Round by round: a nanobody against a family 25 carbohydrate-binding module

The target is a carbohydrate-binding module family 25 domain-containing protein from Bacillota; modules of this family are best known for binding starch.

Target sequence: MNSIKPFVYSHPIQGVQVKPLTEDGKKVSILYNGLLAQAGAGEIYLHCGTGDISNWENISDLPMERKSNGWEKTVRLESSRQLNFCFRDGINNWDNNGGANWAYRISG

The binder is a nanobody, a single antibody domain that usually meets its target through three loops, CDR1 to CDR3.

Starting nanobody sequence: EVQLVESGGGQVETGGSLRLSCQASGSISSLNLLAWFRQRPGKEREFVATILLKIDRITYGSSVKGRFTISRDNAKSTVYLQMNSLKPEDTAVYYCYAQRGPRNSWGQGTQVTVSS

Co-folded model of the target and the binder:
Amino acid sequence: MNSIKPFVYSHPIQGVQVKPLTEDGKKVSILYNGLLAQAGAGEIYLHCGTGDISNWENISDLPMERKSNGWEKTVRLESSRQLNFCFRDGINNWDNNGGANWAYRISG
Amino acid sequence: EVQLVESGGGQVETGGSLRLSCQASGSISSLNLLAWFRQRPGKEREFVATILLKIDRITYGSSVKGRFTISRDNAKSTVYLQMNSLKPEDTAVYYCYAQRGPRNSWGQGTQVTVSS
Repeated sequence: MNSIKPFVYSHPIQGVQVKPLTEDGKKVSILYNGLLAQAGAGEIYLHCGTGDISNWENISDLPMERKSNGWEKTVRLESSRQLNFCFRDGINNWDNNGGANWAYRISG
Repeated sequence: EVQLVESGGGQVETGGSLRLSCQASGSISSLNLLAWFRQRPGKEREFVATILLKIDRITYGSSVKGRFTISRDNAKSTVYLQMNSLKPEDTAVYYCYAQRGPRNSWGQGTQVTVSS
């Protein structure tokens, strides 16, 4: 995602927006309103990992919170400068951007 | 991995209808999700219609709801998209999509052109 400004939601990419919540970009809110949200999922998880997009590290499934405009989760990057992610529901449906996933990179 | 091949695209006038077919190389009854996507000129690929197979739930994009119908025939391993009341803004390459867990498959796409 190019040109992410702090404290402002990014332009939507396939139903995903991000908003850095700190000047250093290490705390970021992810807003999801893509395939699974449109399909009426009862729960959505942020499936995320750090490091290289082709070799994710520290993989987690983080439950997201339903909001009026989609599903939201705030993530903090501790030592990594890149977060890779996609989404799943509670019944093994996925939205991984057609296999490309999403990445959030702190400027570099 | 399931192979997907679309057919049925072509040119049609505004108000017309087309039916797209997508032939899968294996059984579709065990997949998690079936869908149609499209990519309009200069735009990102967007979802058009989905079937969540585990709960048999069908959902449509807002721009096609009421005009398009997704369906399937498990015996023929085929997914369909019936497109009615077509508009010029429906002009796009249409892609069949299938998913088993996090593994996904895309067809090569079929062009639909709606003339004024």

Residues are numbered sequentially along each chain as shown, not by an antibody numbering scheme. The structures were modelled, and whether each mutation raised, lowered or preserved binding was likewise judged by computation, not at the bench.

The modelled site on the target combined a helical patch (Leu35, Gln38 and Ala39) with loops: Pro12 to Gln14, Gly40 and Ala41, and a stretch from Ile91 to Gly99 with the aromatic Trp94 near its middle. In the starting design, the nanobody's CDR2 lay over Leu35, Ala39 and Ile91, while CDR3 met Trp94, Asn96 and Gly98. CDR1 reached Asn92, and framework residues Glu44, Arg45, Phe47 and Trp106 added contacts around the edge. Each round below mutated the current lead, meaning the best design up to that point.

1. The first round combined arginine 57 to glycine, in CDR2, with proline 102 to tryptophan, in CDR3. The double variant's affinity for the target was estimated to be far lower than that of the current lead, which stayed as it was. Arg57 had hydrogen-bonded through its side chain to the backbone of the target's Ala39 and Gly40. Pro102 had packed against Trp94, and its own backbone had bonded to Asn96. The model could not place the variant reliably, so there were no new contacts to read. Glycine has no side chain with which to replace arginine's bonds, which may have contributed, but the pair cannot be separated here.

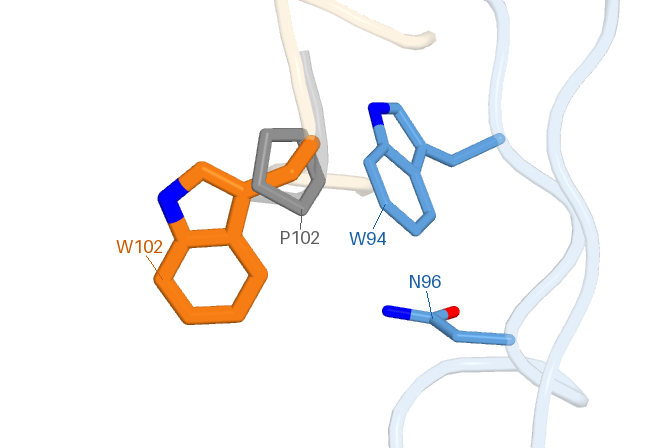
Close-up of proline 102 to tryptophan near the target's Trp94 and Asn96, with the old side chain in gray, the new one in orange and target residues in blue. Dashes in these pictures mark polar contacts in a single prediction; some don't hold up in repeat predictions, and the text doesn't count them.

2. Next came threonine 59 to serine, in CDR2. Incorporating it was predicted to boost affinity, and the variant became the current lead. Thr59 had only packed against the target's Ala39. Ser59 kept that packing and added a side-chain hydrogen bond to Ala39's backbone. Serine carries the same hydroxyl on a smaller side chain, and the lighter bulk may have let it settle into a bonding position.

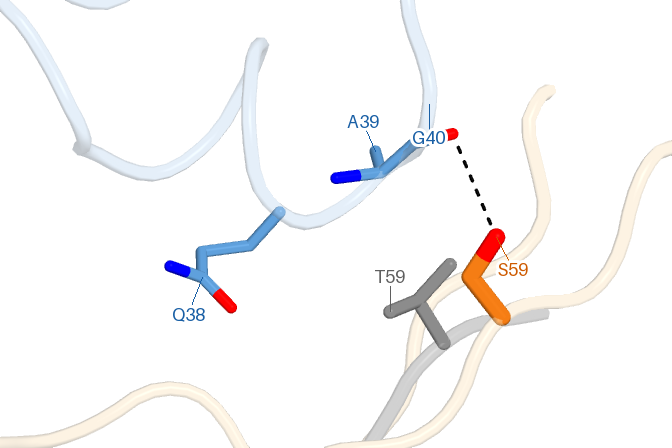
Close-up of threonine 59 to serine beside the target's Gln38, Ala39 and Gly40.

3. The third round tried glycine 101 to glutamate, in CDR3. For this mutation, binding to the target was predicted to be much lower, and the lead was kept. Gly101 had lain close to the target's Asn92 and Trp94 with only slight contact. No trustworthy placement emerged for Glu101. The likeliest reason is size: a long side chain had to fit where there had been none.

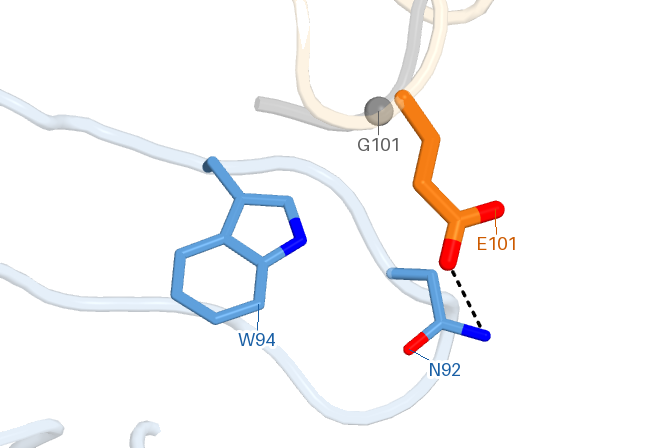
Close-up of glycine 101 to glutamate near the target's Asn92 and Trp94.

4. Round four paired asparagine 32 to serine, in CDR1, with glutamine 99 to methionine, in CDR3. The double variant was thought to leave this binder far less able to bind the target, so the lead did not change. In the lead, Asn32 made only light contact with Ile91, Asn92 and Asn93. Gln99 did more, hydrogen-bonding to the backbone of Trp94 and packing against that residue. The variant's pose was too uncertain to interpret. Methionine is similar in length to glutamine but lacks its polar amide, a plausible handicap, though either mutation could have done the damage.

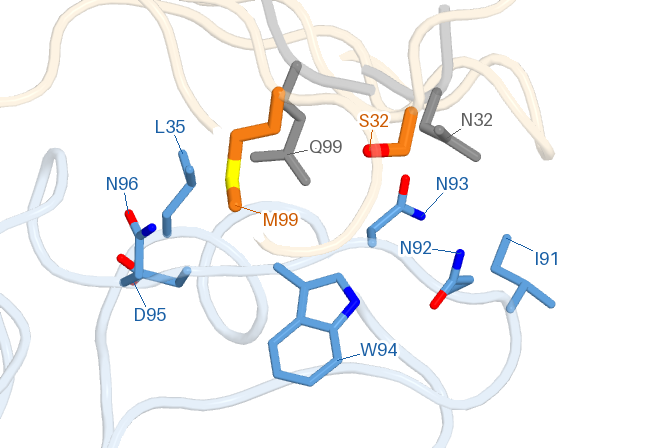
Close-up of glutamine 99 to methionine and asparagine 32 to serine, with the target's Leu35, Ile91, Asn92, Asn93, Trp94, Asp95 and Asn96.

5. Glutamine 99 to alanine, made alone, was worth a look, because it was predicted to impair binding to the target severely. The lead stood. This round tested the CDR3 position by itself: Gln99 had both bonded to Trp94's backbone and packed on the residue, and the model gave no dependable pose for Ala99. Alanine is short and nonpolar, so it probably could not supply the lost hydrogen bond or cover as much of the tryptophan.

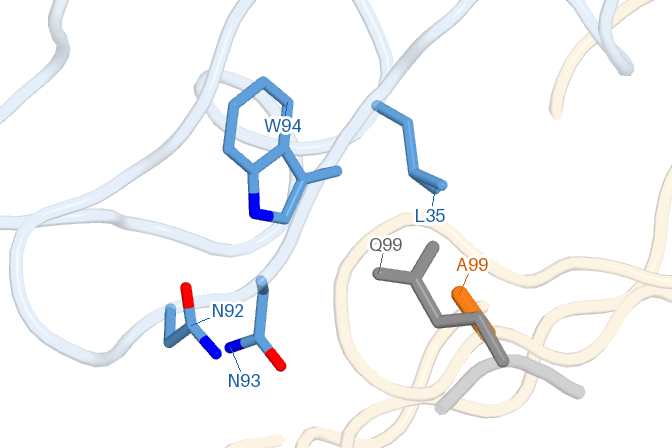
Close-up of glutamine 99 to alanine, with the target's Leu35, Asn92, Asn93 and Trp94.

6. Arginine 57 to isoleucine followed, in CDR2. The variant showed much poorer predicted binding, and the lead was retained. In the lead, Arg57's side chain hydrogen-bonded to the backbone of the target's Gly40. The isoleucine variant could not be positioned with confidence. Isoleucine's side chain is purely hydrocarbon and cannot form such a bond, which is a reasonable explanation for the drop.

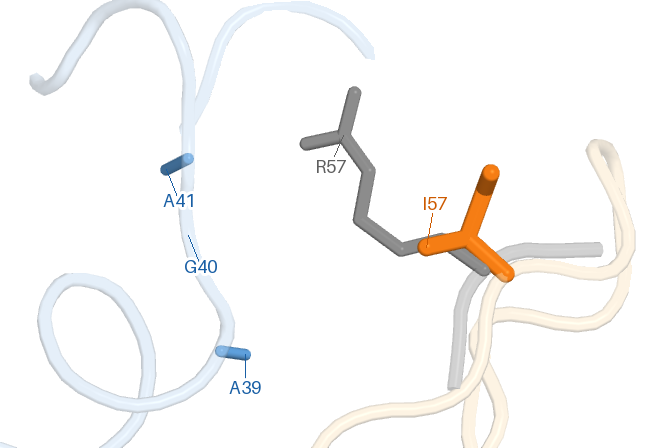
Close-up of arginine 57 to isoleucine, with the variant laid onto the earlier design's pose, near the target's Ala39, Gly40 and Ala41.

7. The seventh round joined lysine 54 to glycine, in CDR2, with glycine 101 to serine, in CDR3. The double variant's affinity was estimated to be far lower than that of the current lead, which carried on unchanged. Neither original residue did much in the model: Lys54 brushed Ile91, and Gly101 sat lightly against Asn92 and Trp94. The variant's placement was unreliable. Even serine adds bulk at position 101, which may have mattered, but the effect of losing Lys54 was not isolated.

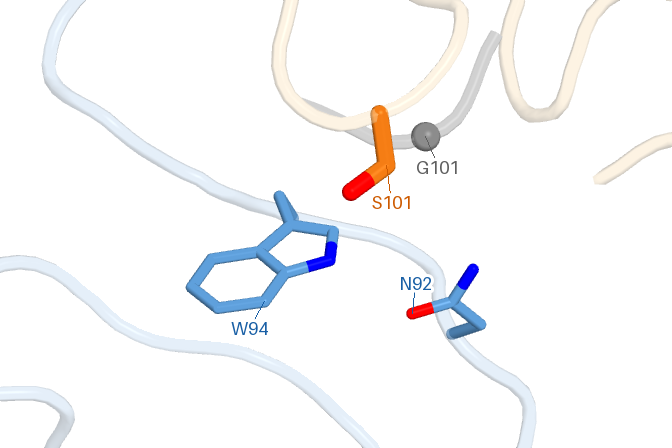
Close-up of glycine 101 to serine near the target's Asn92 and Trp94.

8. Leucine 52 to arginine, in CDR2, was next. Incorporating it was predicted to reduce affinity sharply, and the lead remained in place. Leu52 had packed against the target's Ala39, a contact between two nonpolar side chains. The model offered no firm pose for Arg52. A long, charged side chain is probably a poor substitute in a small nonpolar contact.

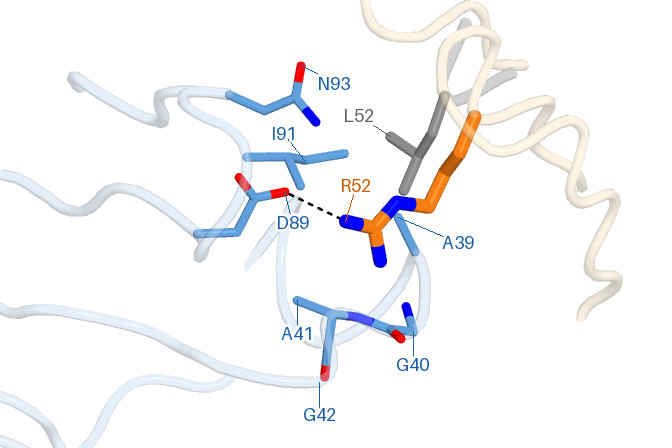
Close-up of leucine 52 to arginine, with the target's Ala39, Gly40, Ala41, Gly42, Asp89, Ile91 and Asn93.

9. The ninth round changed asparagine 32 to alanine, in CDR1. For this single mutation, binding to the target was predicted to be much lower, so the lead was kept. Asn32 had made only light contact with Ile91, Asn92 and Asn93, and Ala32 received no reliable placement. Alanine removes the polar amide, but contacts this slight do not explain so large a fall.

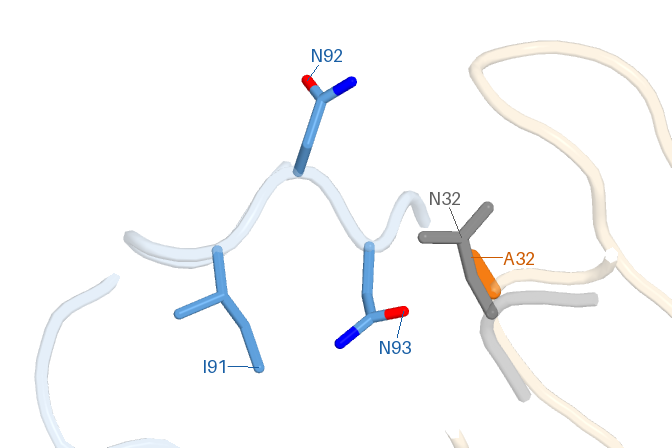
Close-up of asparagine 32 to alanine near the target's Ile91, Asn92 and Asn93.

10. Glutamine 99 to serine returned to the CDR3 position facing Trp94. The variant was thought to leave this binder far less able to bind the target, and the lead did not move. Gln99's bond to the Trp94 backbone and its packing were again at stake, and again the variant's pose could not be trusted. Serine is polar, so polarity alone did not appear to be enough; its side chain was probably too short.

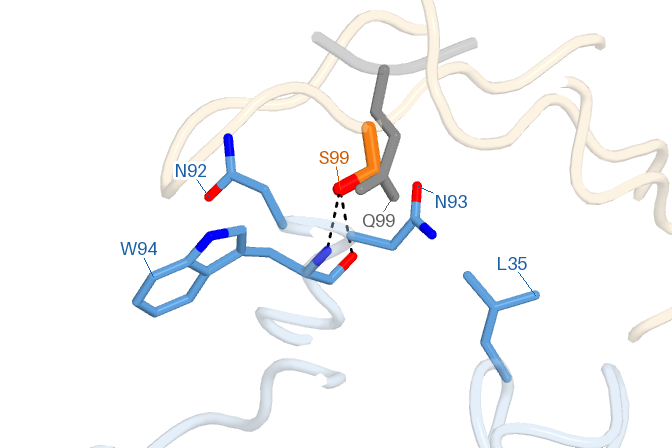
Close-up of glutamine 99 to serine, with the target's Leu35, Asn92, Asn93 and Trp94.

11. Threonine 50 to valine, in CDR2, was worth a look, because it was predicted to improve binding to the target. It became the current lead. Thr50 had packed on Ala39, whereas Val50 packed on both Ala39 and Leu35. The two side chains are nearly the same size, but valine has a methyl group in place of the hydroxyl, which likely suits these nonpolar neighbors better.

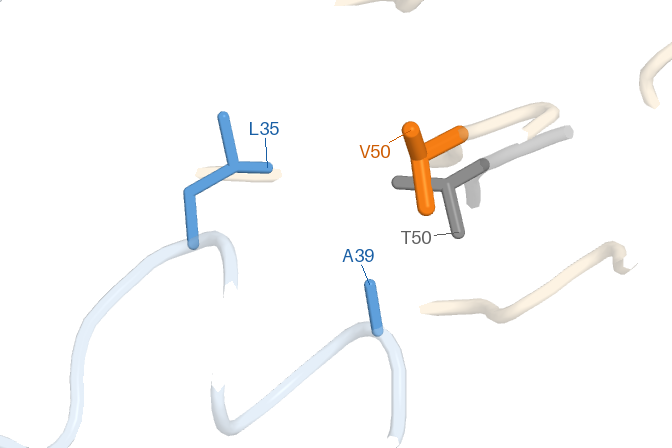
Close-up of threonine 50 to valine beside the target's Leu35 and Ala39.

12. The same position was then taken from valine 50 to leucine. This variant showed poorer predicted binding, a plain step down, and valine was kept. Leu50 still packed on Leu35 and Ala39, so the direct contacts looked the same. The losses were elsewhere: Leu33's packing on Asn93, Glu44's packing on Gln14 and Ser59's hydrogen bond to Ala39's backbone. Leucine's extra size may have shifted the binder slightly.

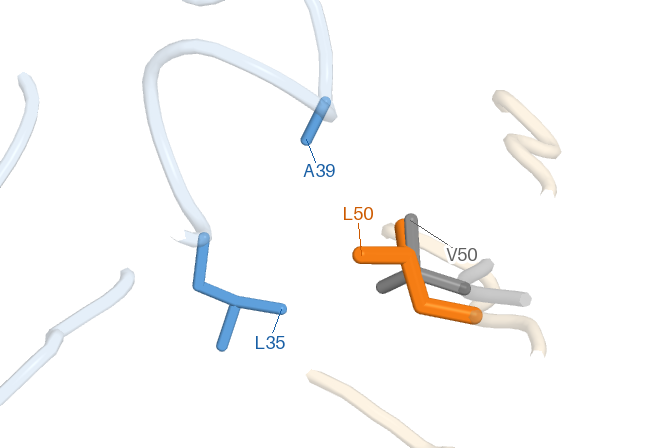
Close-up of valine 50 to leucine beside the target's Leu35 and Ala39.

13. Round thirteen put together tyrosine 97 to valine and proline 102 to phenylalanine, both in CDR3. The double variant's affinity was estimated to be far lower than that of the current lead, which held its place. Tyr97 had touched Leu35 only lightly, while Pro102 had packed on Trp94 and bonded through its backbone to Asn96. No pose was secure enough to show what replaced these contacts. Phenylalanine is bulkier than proline and may have disturbed that fit, but the two mutations were not tested apart.

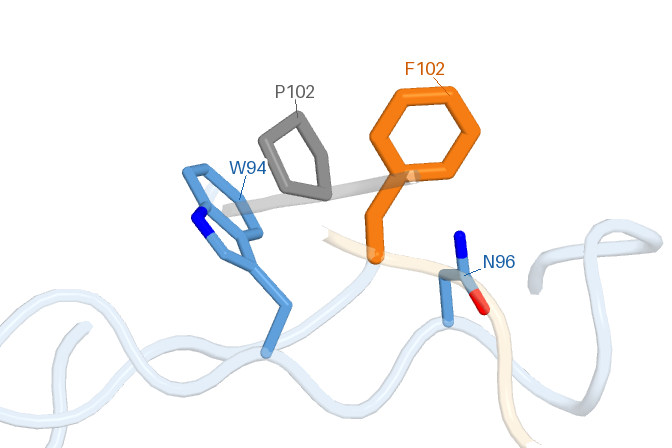
Close-up of proline 102 to phenylalanine near the target's Trp94 and Asn96.

14. Isoleucine 55 to tyrosine, in CDR2, followed. Incorporating it was predicted to reduce affinity sharply, and the lead was unchanged. Tyr55 still packed on Ile91, as Ile55 had, and Asn32 gained a hydrogen bond to Asn92's backbone. In exchange, Glu44 lost its packing on Gln14, and Ser59 lost its bond to Ala39's backbone. Tyrosine's larger ring may have fitted less well, but these modest changes do not account for the size of the drop.

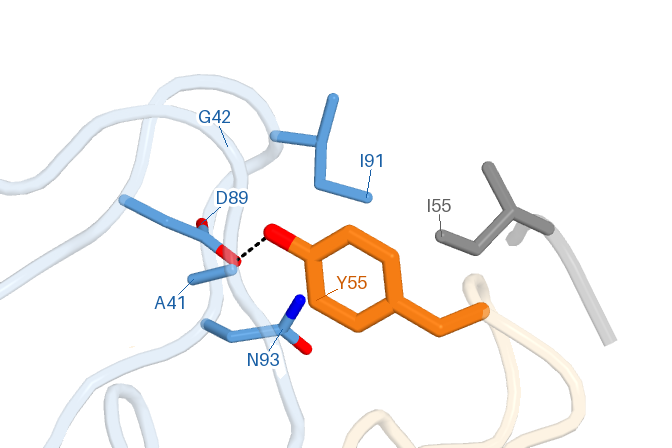
Close-up of isoleucine 55 to tyrosine, with the target's Ala41, Gly42, Asp89, Ile91 and Asn93.

15. The next mutation was glycine 101 to lysine, in CDR3. Binding to the target was predicted to be much lower, and the lead stayed. On paper Lys101 gained a good deal, with a hydrogen bond to Asn92 and packing on Trp94, while Leu33 newly packed on Leu35. However, Pro102 lost both its packing on Trp94 and its backbone bond to Asn96. The long side chain probably displaced its neighbor, so the new contacts came at a price.

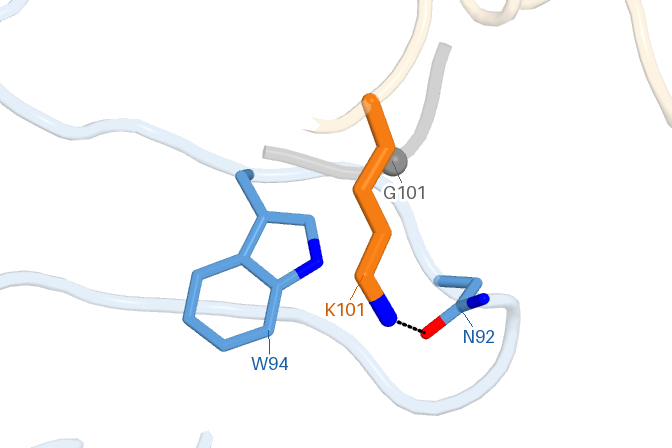
Close-up of glycine 101 to lysine near the target's Asn92 and Trp94.

16. Round sixteen combined asparagine 32 to serine, in CDR1, with arginine 57 to leucine, in CDR2. The double variant was thought to leave this binder far less able to bind the target, and the lead was carried on. Asn32's contacts were light, while Arg57 held its side-chain bond to Gly40's backbone. The model again failed to settle on a placement. Leucine, like isoleucine, cannot make that bond, which may explain part of the loss; serine's share is unknown.

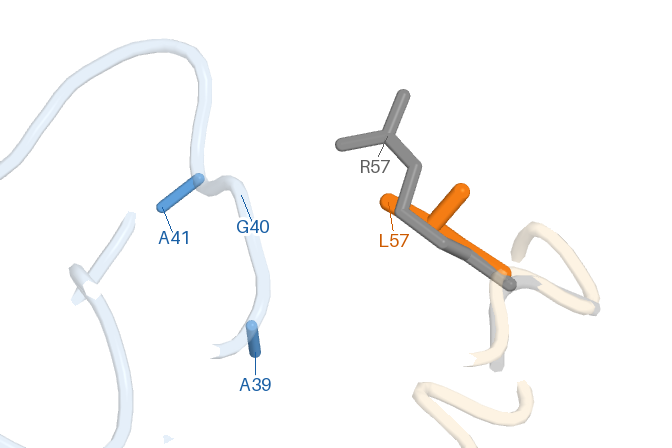
Close-up of arginine 57 to leucine near the target's Ala39, Gly40 and Ala41.

17. Glutamine 99 to glutamate and asparagine 104 to valine, both in CDR3, were made together. The pair was worth a look, because it was predicted to improve binding to the target, and it became the current lead. Glu99 kept both the hydrogen bond to Trp94's backbone and the packing on Trp94. Val104 gave up Asn104's bond to Asn96 but still packed on Gly98, and Trp106 gained a side-chain bond to Gly98's backbone. Glutamate is close to glutamine in size and also polar, which probably let it keep the same role. Which mutation brought the gain cannot be told.

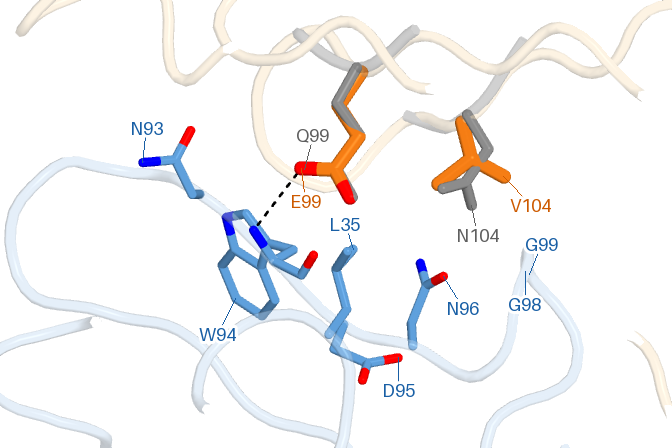
Close-up of glutamine 99 to glutamate and asparagine 104 to valine, with the target's Leu35, Asn93, Trp94, Asp95, Asn96, Gly98 and Gly99.

The last lead was the best design overall, predicted to bind far better than the start. It carries four mutations: threonine 50 to valine, threonine 59 to serine, glutamine 99 to glutamate and asparagine 104 to valine.

Final nanobody sequence: EVQLVESGGGQVETGGSLRLSCQASGSISSLNLLAWFRQRPGKEREFVAVILLKIDRISYGSSVKGRFTISRDNAKSTVYLQMNSLKPEDTAVYYCYAERGPRVSWGQGTQVTVSS

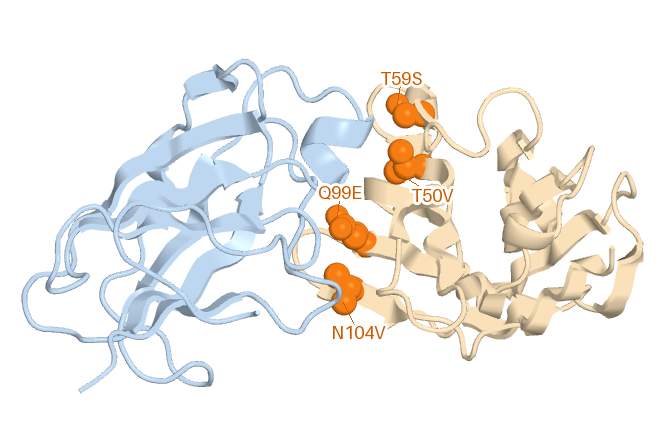
The whole final complex, with the target in pale blue, the binder in pale orange and the side chains that differ from the start as orange spheres.

What this target wants from a binder, as far as the predictions go, is a close fit with a few well-placed polar contacts. At binder position 99, facing Trp94, they favor a side chain that is both long and polar: glutamine and glutamate served, while alanine and serine fell far short. At position 57 they favor arginine, whose side chain reaches the backbone of Gly40; isoleucine alone was far worse, and the paired glycine and leucine variants agree.

Over Leu35 and Ala39, the predictions favor compact nonpolar side chains. Valine suited position 50 better than threonine or the larger leucine, and leucine 52 should not give way to arginine. Isoleucine 55, against Ile91, is better left than enlarged to tyrosine. Serine at 59 helped when introduced, but its bond to Ala39 is absent from the final modelled interface, so that explanation is tentative.

Position 101 is best kept as glycine, since glutamate and lysine were each predicted to be very costly, and serine fared no better in a pair. Asparagine 32 also seems worth keeping, although its contacts do not show why. Proline 102 probably belongs where it is, but its bulky aromatic replacements were tried only alongside other mutations. The same doubt covers lysine 54, tyrosine 97 and the benefit of valine 104. Above all, the predictions advise against adding bulk beside Trp94 or trading away the side chains that bond to the target's backbone.